User: What is the target?

Reply: Phosphoribosylanthranilate isomerase, a flowering-plant enzyme of tryptophan biosynthesis, or possibly one domain of it.

User: The target sequence is: MRSPVVKMCGITSARDAAIAAEAGANFIGMILWPKSKRSISLSVAKEISKVARENGAQPVGVFVDDDAETIMRAAEVADLEFVQLHGGGSREALKQLVQDTRIVYVLHANKDGELQNQISDEESSLVDWILIDSATGGRYYHLHSCNQLAISNTVIVDDFSKFFTKCFA

The starting 86-residue minibinder is: MRRILERLWELFLYLREFAGFYRIRILQQGGELFVHIDQKSGSEHIREVMEFVFEFFDGIRRSRDFDDDDEDELLELLRDFERRRR

Folding the sequences together gives this model.
């Protein structure tokens, strides 16, 4: 088994970014969507990006509904390595963004494991990472669609404490 | 396999202490493991959570007999758990 790829998301200060990156995080995620309680300014994001890169981690900016111009400007100002397209508005910017930045594309699943959005074969060839996100701790099993990446046998454990309580109680 | 289950139990006991601060998800995609850690509130214990995650996977990887079959068995255990959740 190879070492896992670890992303620490929701980092809000350069101090915390340094701690996570020094401990081995490969990606440092920053929320740039203003409605999040953990969102940060671009000046703080720039500080985090500097510290992440200095410690061998790659800075990731998380966007929800911004357009391509806004995202590209933010990525330049904050020196982001990746932009994470967490919402539909930002995912529409994909083709414009790939010219200048690397992409984390988010697929959302409901509690039954059904994908709520899709990625085309063309889009999948353009992105660097696909992140599957379940907001409710739902269960995932083999997903199939003629127009999706083959994300067969994807396993998501999104409430690890409940897993062990059921197995060892 | 018993050693893997014992290490998973140690992970559970440790995560109970941090469950209010972090959500930890383990994903398998394209033959790689991804660990996605979301801070829920505060910034306490970042180093401890990170060290715990790497120590956990280091312990599994350093098993003398750990191989592709052991990894598949771990993933099947996680899948069986998810199938039985309500």
């Amino acid at each position: 088994m190879r070492s896992p790829v670890v992303k620490m998301c929701g980092i809000t200060s350069a101090r915390d970014a340094a701690i996570a990156a020094e401990a081995g995080a490969n990606f440092i995620g920053m929320i740039l969507w203003p409605k999040s309680k953990r969102s940060i300014s671009l000046s703080v994001a720039k500080e985090i990006s500097k510290v992440a890169r200095e410690n061998g981690a790659q800075p990731v900016g998380v966007f929800v509904d911004d357009d391509a111009e806004t995202i590209m400007r933010a990525a330049e100002v904050a020196d982001l390595e990746f932009v994470q397209l967490h919402g539909g508005g930002s995912r529409e910017a994909l083709k414009q963004l790939v010219q200048d930045t690397r992409i984390v594309y988010v697929l959302h699943a409901n509690k039954d494991g059904e994908l709520q959005n899709q990625i085309s074969d063309e889009e999948s060839s353009l992105v660097d990472w696909i992140l599957i996100d379940s907001a409710t701790g739902g269960r995932y099993y083999h997903l199939h669609s003629c127009n999706q990446l083959a994300i067969s046998n994807t396993v998501i454990v999104d409430d690890f404490s409940k897993f062990f309580t059921k197995c060892f109680a | 396999m018993r050693r893997i289950l014992e290490r998973l139990w140690e992970l559970f006991l440790y995560l109970r202490e941090f469950a209010g601060f972090y959500r930890i998800r383990i994903l398998q995609q394209g033959g790689e493991l991804f660990v996605h850690i979301d801070q829920k509130s505060g910034s306490e214990h970042i180093r401890e959570v990170m060290e715990f995650v790497f120590e956990f996977f280091d312990g599994i990887r350093r098993s003398r007999d750990f191989d592709d079959d052991d990894e598949d068995e771990l993933l099947e255990l996680l899948r069986d758990f998810e199938r039985r959740r309500r």

Where does it sit?

Reply: Its second strand pairs with target V5, K7 and C9. Its second helix covers the target surface around I19 and A23, while other parts reach target F160, F163, F164 and F168. All structures and outcomes here are computed, not measured.

User: Each variant makes swaps in the template, the best binder so far. Would W9F/I24R/I46L/R47L disrupt binding?

Reply: Yes, predicted binding is severely disrupted, with no reliable placement. In the template, binder W9 touches target F168, binder I46 and R47 cover target I19, and R47 forms a salt bridge with target E22. Leucine cannot keep that bridge, but no swap can be singled out.

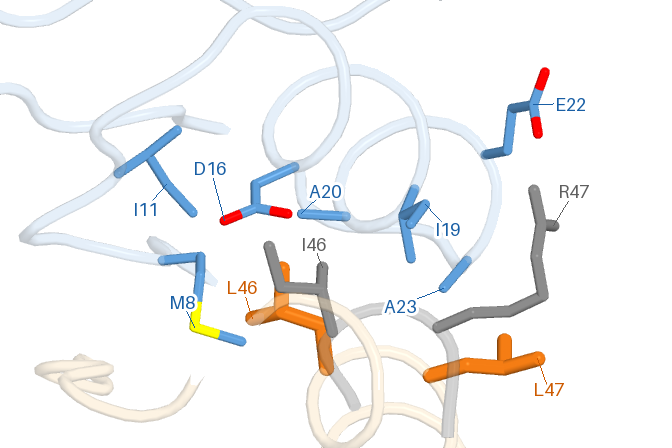
I46L and R47L near target D16, I19 and E22, with old side chains gray, new ones orange and target residues blue. Only one of the repeated predictions is pictured each time, with dashes for its possible hydrogen bonds; the text goes by what most predictions agree on, which may be fewer bonds.

User: Does L11F/F57G/R61E/R86K improve affinity?

Reply: No, predicted affinity is steady, so the template stays. Binder positions 57 and 61 let go of target M1, while binder F54 picks up target S3. Those M1 contacts appear dispensable here.

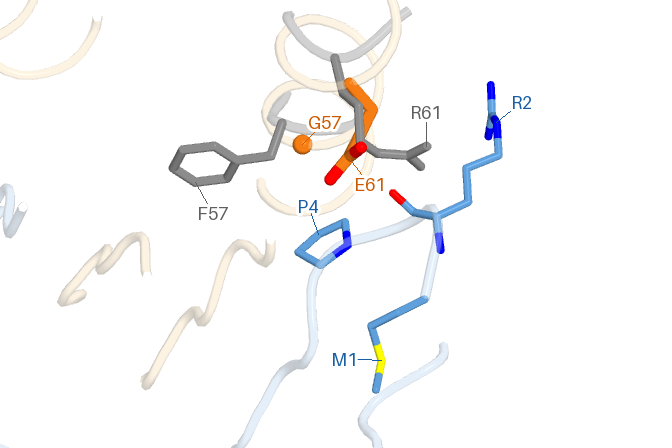
R61E and F57G near target M1, R2 and P4, with the old binder overlaid on the new pose.

User: If we make L75M, do we lose affinity?

Reply: No, predicted affinity is kept, without a gain worth adopting. The leucine only grazes target V155, and methionine finds no lasting partner.

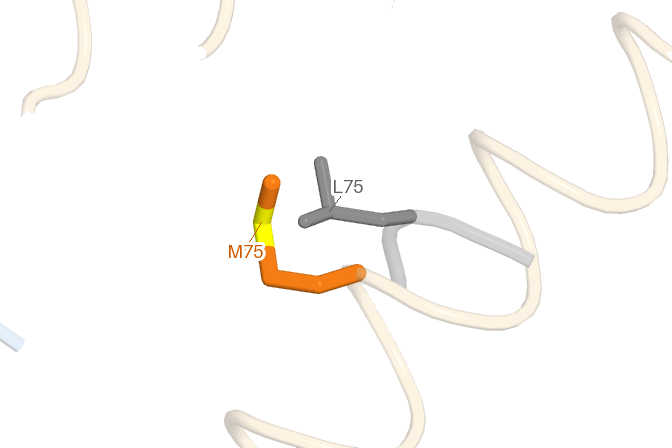
L75M, with no target residue close enough to draw.

User: Evaluate R25T against the template.

Reply: It is predicted to outperform it and becomes the template. This first-strand position trades a salt bridge with target D133 for contact with target I156. Binder Q29 gains a hydrogen bond to the backbone of target I130, and binder R79 one to target Y140. A short, strand-favoring side chain may let its neighbors settle closer.

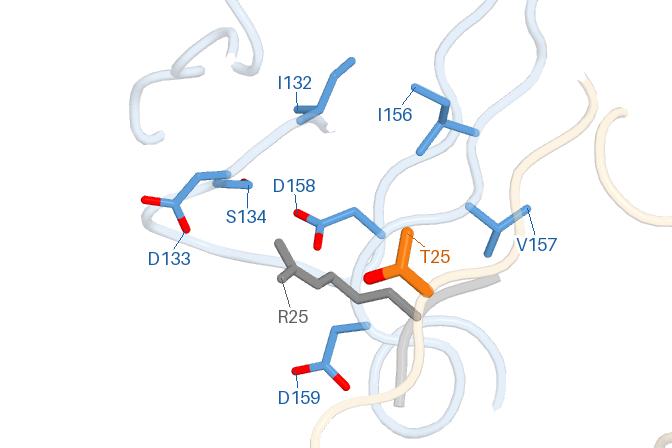
R25T near target D133, I156 and D158.

User: Q29I/V35M/S43H/L78N: good idea or bad idea for binding?

Reply: Bad idea by this prediction: binding drops sharply and no dependable complex emerges. In the template, binder Q29 and S43 hydrogen-bond to target I130 and D16, binder V35 sits in the paired strand, and binder L78 touches target F163. Any of these swaps could be responsible.

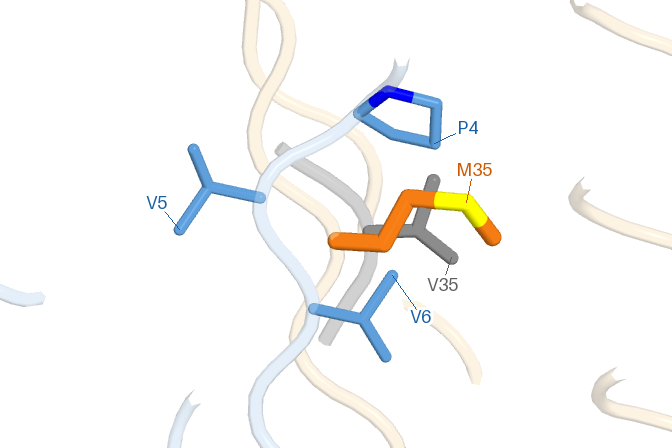
V35M near target P4, V5 and V6.

User: Classify the effect of W9I/T25K/F34M/I37W on binding.

Reply: Greatly decreased in the prediction, again without a trustworthy pose. Binder F34 had rested against target V5 and W129, and binder I37 against target V6 and M8. Tryptophan might crowd the strand pairing, but the other swaps could matter as much.

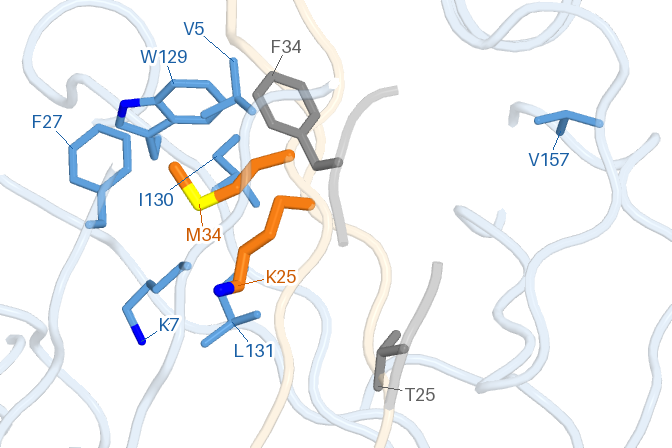
F34M and T25K near target V5, W129 and V157.

User: Would L27V disrupt binding?

Reply: No, predicted binding looks undisturbed, and the template stands. Valine meets target I132, where leucine only skimmed the surface. The binder also repositions, losing contacts with target M1 and F164, which may cancel the gain.

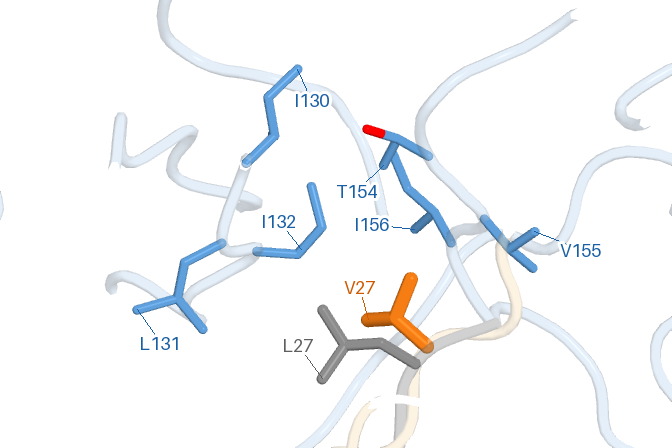
L27V near target I130, L131 and I132.

User: Does W9N/I46L/R61K/F66G raise affinity?

Reply: No, computed affinity is level, so we keep the template. Binder position 9 moves from target F168 to F164, L46 still covers target I19, and K61 hydrogen-bonds to target S3. Position 66 releases target M1. I46L is tolerable in this company, so it probably does not explain the first variant alone.

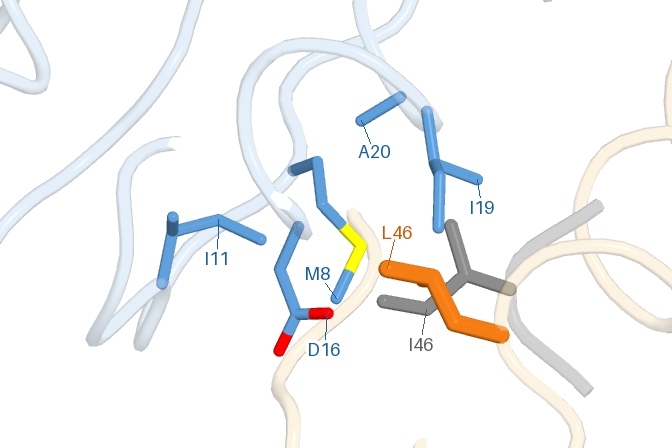
I46L near target M8, D16 and I19.

User: Do we lose affinity with G31P/F34V/M50Q?

Reply: Yes, predicted affinity falls, and the swaps are dropped. Proline loses a backbone hydrogen bond to target R2, and valine loses contact with target V5. Binder Q50 bonds to the backbone of target A20 and A25, but puts a polar group in a greasy patch. Each is a plausible cost.

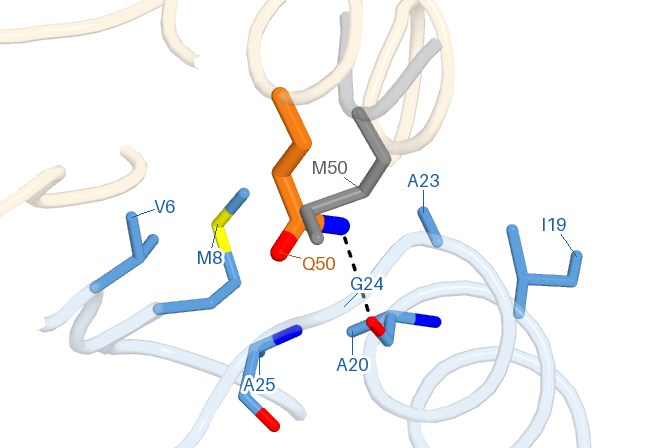
M50Q near target M8, A20, A23 and A25.

User: How does Q28Y compare with the template?

Reply: It is predicted to match it and is not adopted. Binder Y28 gains a backbone hydrogen bond with target V155, but the binder's bonds to target I130, S134 and Y140 disappear, apparently an even trade.

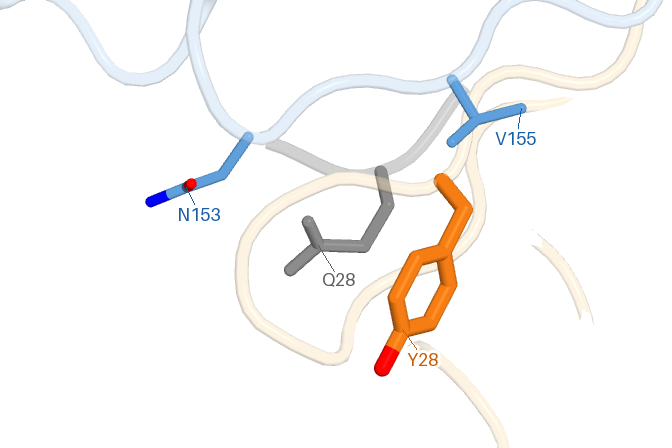
Q28Y near target N153 and V155.

User: Is W9K/K40T/M50V/R86N a good or bad idea?

Reply: Good idea: predicted affinity rises, making this the template. Binder V50 keeps a smaller, nonpolar footprint on target A23 and A25, and binder F56 gains target F160. Position 9 gives up target F168, while positions 40 and 86 have little or no contact. The credit belongs to the group.

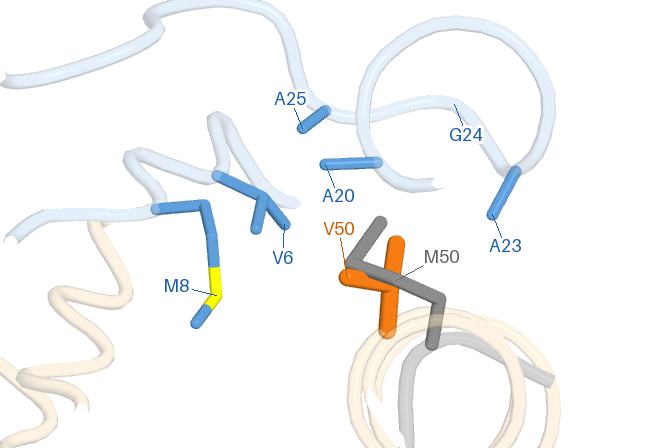
M50V near target A23, G24 and A25.

User: Does L33P/E71L/R79E leave binding increased, decreased or unchanged?

Reply: Increased, as modelled, so all three carry forward. Binder P33 keeps the backbone bond with target V5 and adds contact with target R2. In the third helix, position 71 exchanges a hydrogen bond to target M1 for contact with target F164 and F168, while E79 stays peripheral. Leucine suits those rings, though its share is not isolated.

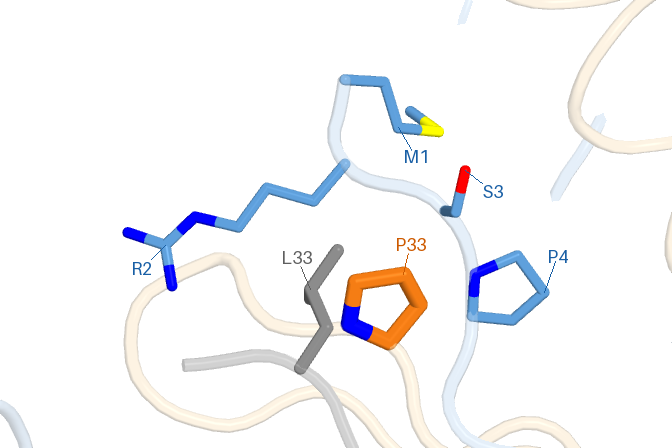
L33P near target R2, S3 and P4.

User: Would Q28R disrupt binding?

Reply: Yes, predicted binding weakens, so the template stays. Binder Q28 now lies against target F163, whereas arginine holds no stable contact. The binder shifts, and its I24, F52 and F56 all leave target F160, a likely source of the loss.

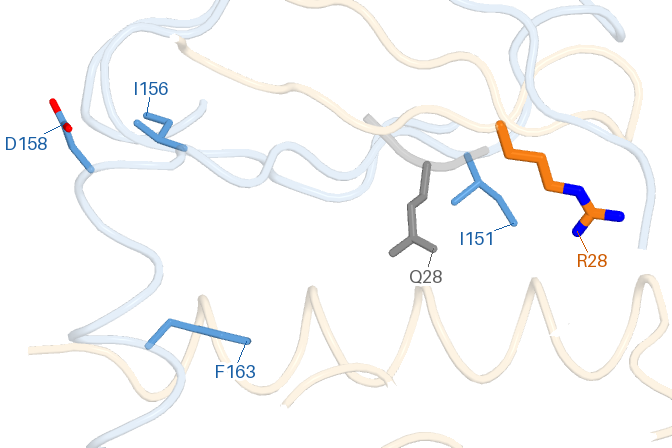
Q28R near target I156, D158 and F163.

User: Does Q28R/E32Q/D38Q improve affinity?

Reply: No, predicted affinity is steady, and nothing is adopted. Binder R28 now reaches target M1, Q32 hydrogen-bonds to the backbone of target S3, and Q38 rests against target C9. The companion swaps seem to offset the arginine's cost.

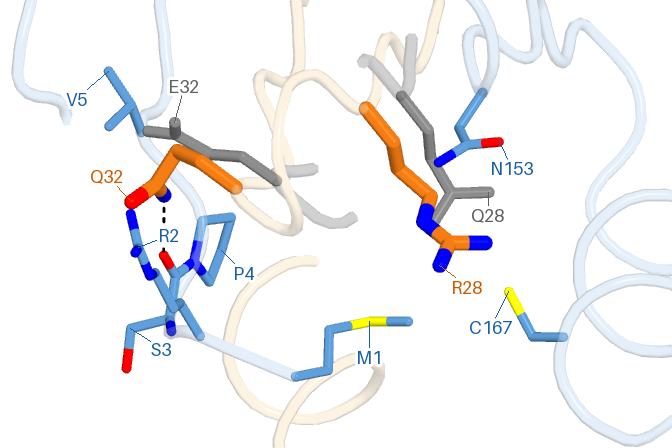
Q28R and E32Q near target M1, R2 and S3.

User: If we make I26M, does affinity fall?

Reply: No, it is predicted to hold, leaving the template as it is. Methionine covers target F160 and F163 just as isoleucine does, and an added backbone bond with target V157 brings no clear benefit.

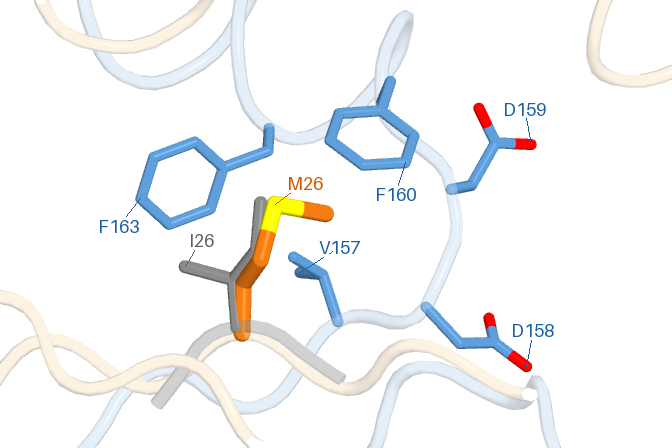
I26M near target V157, F160 and F163.

User: Evaluate F12A/I26M/H36N/D38Q against the template.

Reply: It is predicted to outperform it and takes its place. Binder M26 now pairs its backbone with target R139 and Y141, and touches target Y140 as well as F160 and F163. Binder N36 retains the hydrogen bond to target K7, Q38 meets target C9, and position 12 stays off the interface. I26M alone was neutral, so the gain seems to need at least one companion.

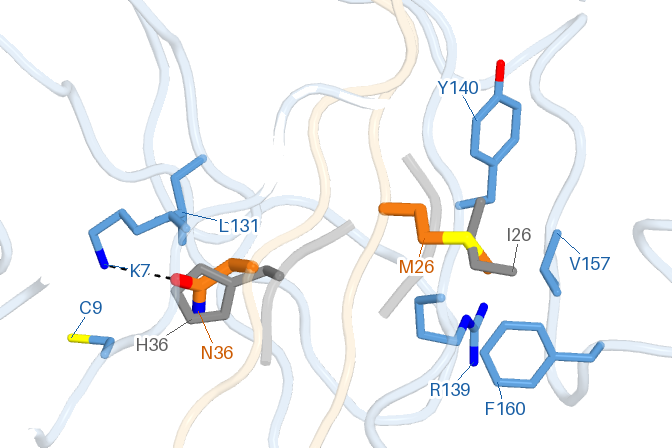
I26M and H36N near target K7, L131, R139 and Y140.

User: Which design is best overall?

Reply: That last variant, with a confidently modelled interface and far better predicted binding than the start. Its sequence is: MRRILERLKELALYLREFAGFYRITMLQQGGEPFVNIQQTSGSEHIREVVEFVFEFFDGIRRSRDFDDDDLDELLELLEDFERRRN

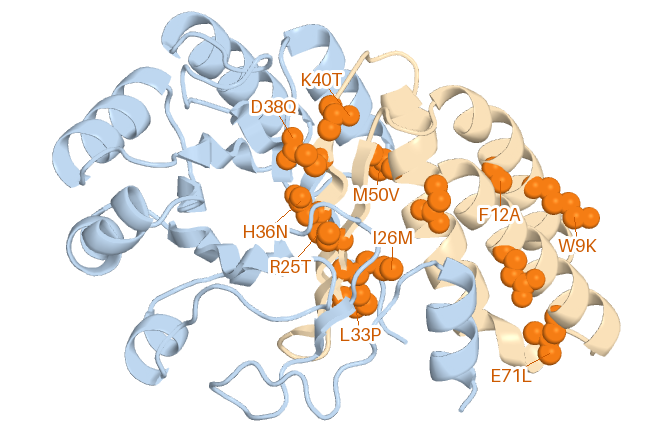
The final complex, target pale blue and binder pale orange, with side chains that differ from the start as orange spheres.

User: What does this target want from a binder?

Reply: The predictions favor backbone pairing along two stretches: binder 33, 35, 37 and 39 with target V5, K7 and C9, and binder 24 and 26 with target G138, R139 and Y141. Side chains that accompany this are a short threonine at binder 25, an aromatic at 34 and a hydrogen-bonding group at 36.

They also favor nonpolar cover. Binder M26, F56, I60, L71 and L78 surround target F160, F163, F164 and F168. Binder I46 and V50 fit the target patch around I19 and A23, beside the salt bridge from binder R47 to target E22.

Avoid arginine at binder 25, or on its own at 28, and shifts that uncover target F160. Be wary of replacing binder F34, V35, I37 or R47, or making position 50 polar, though those warnings rest only on combined swaps.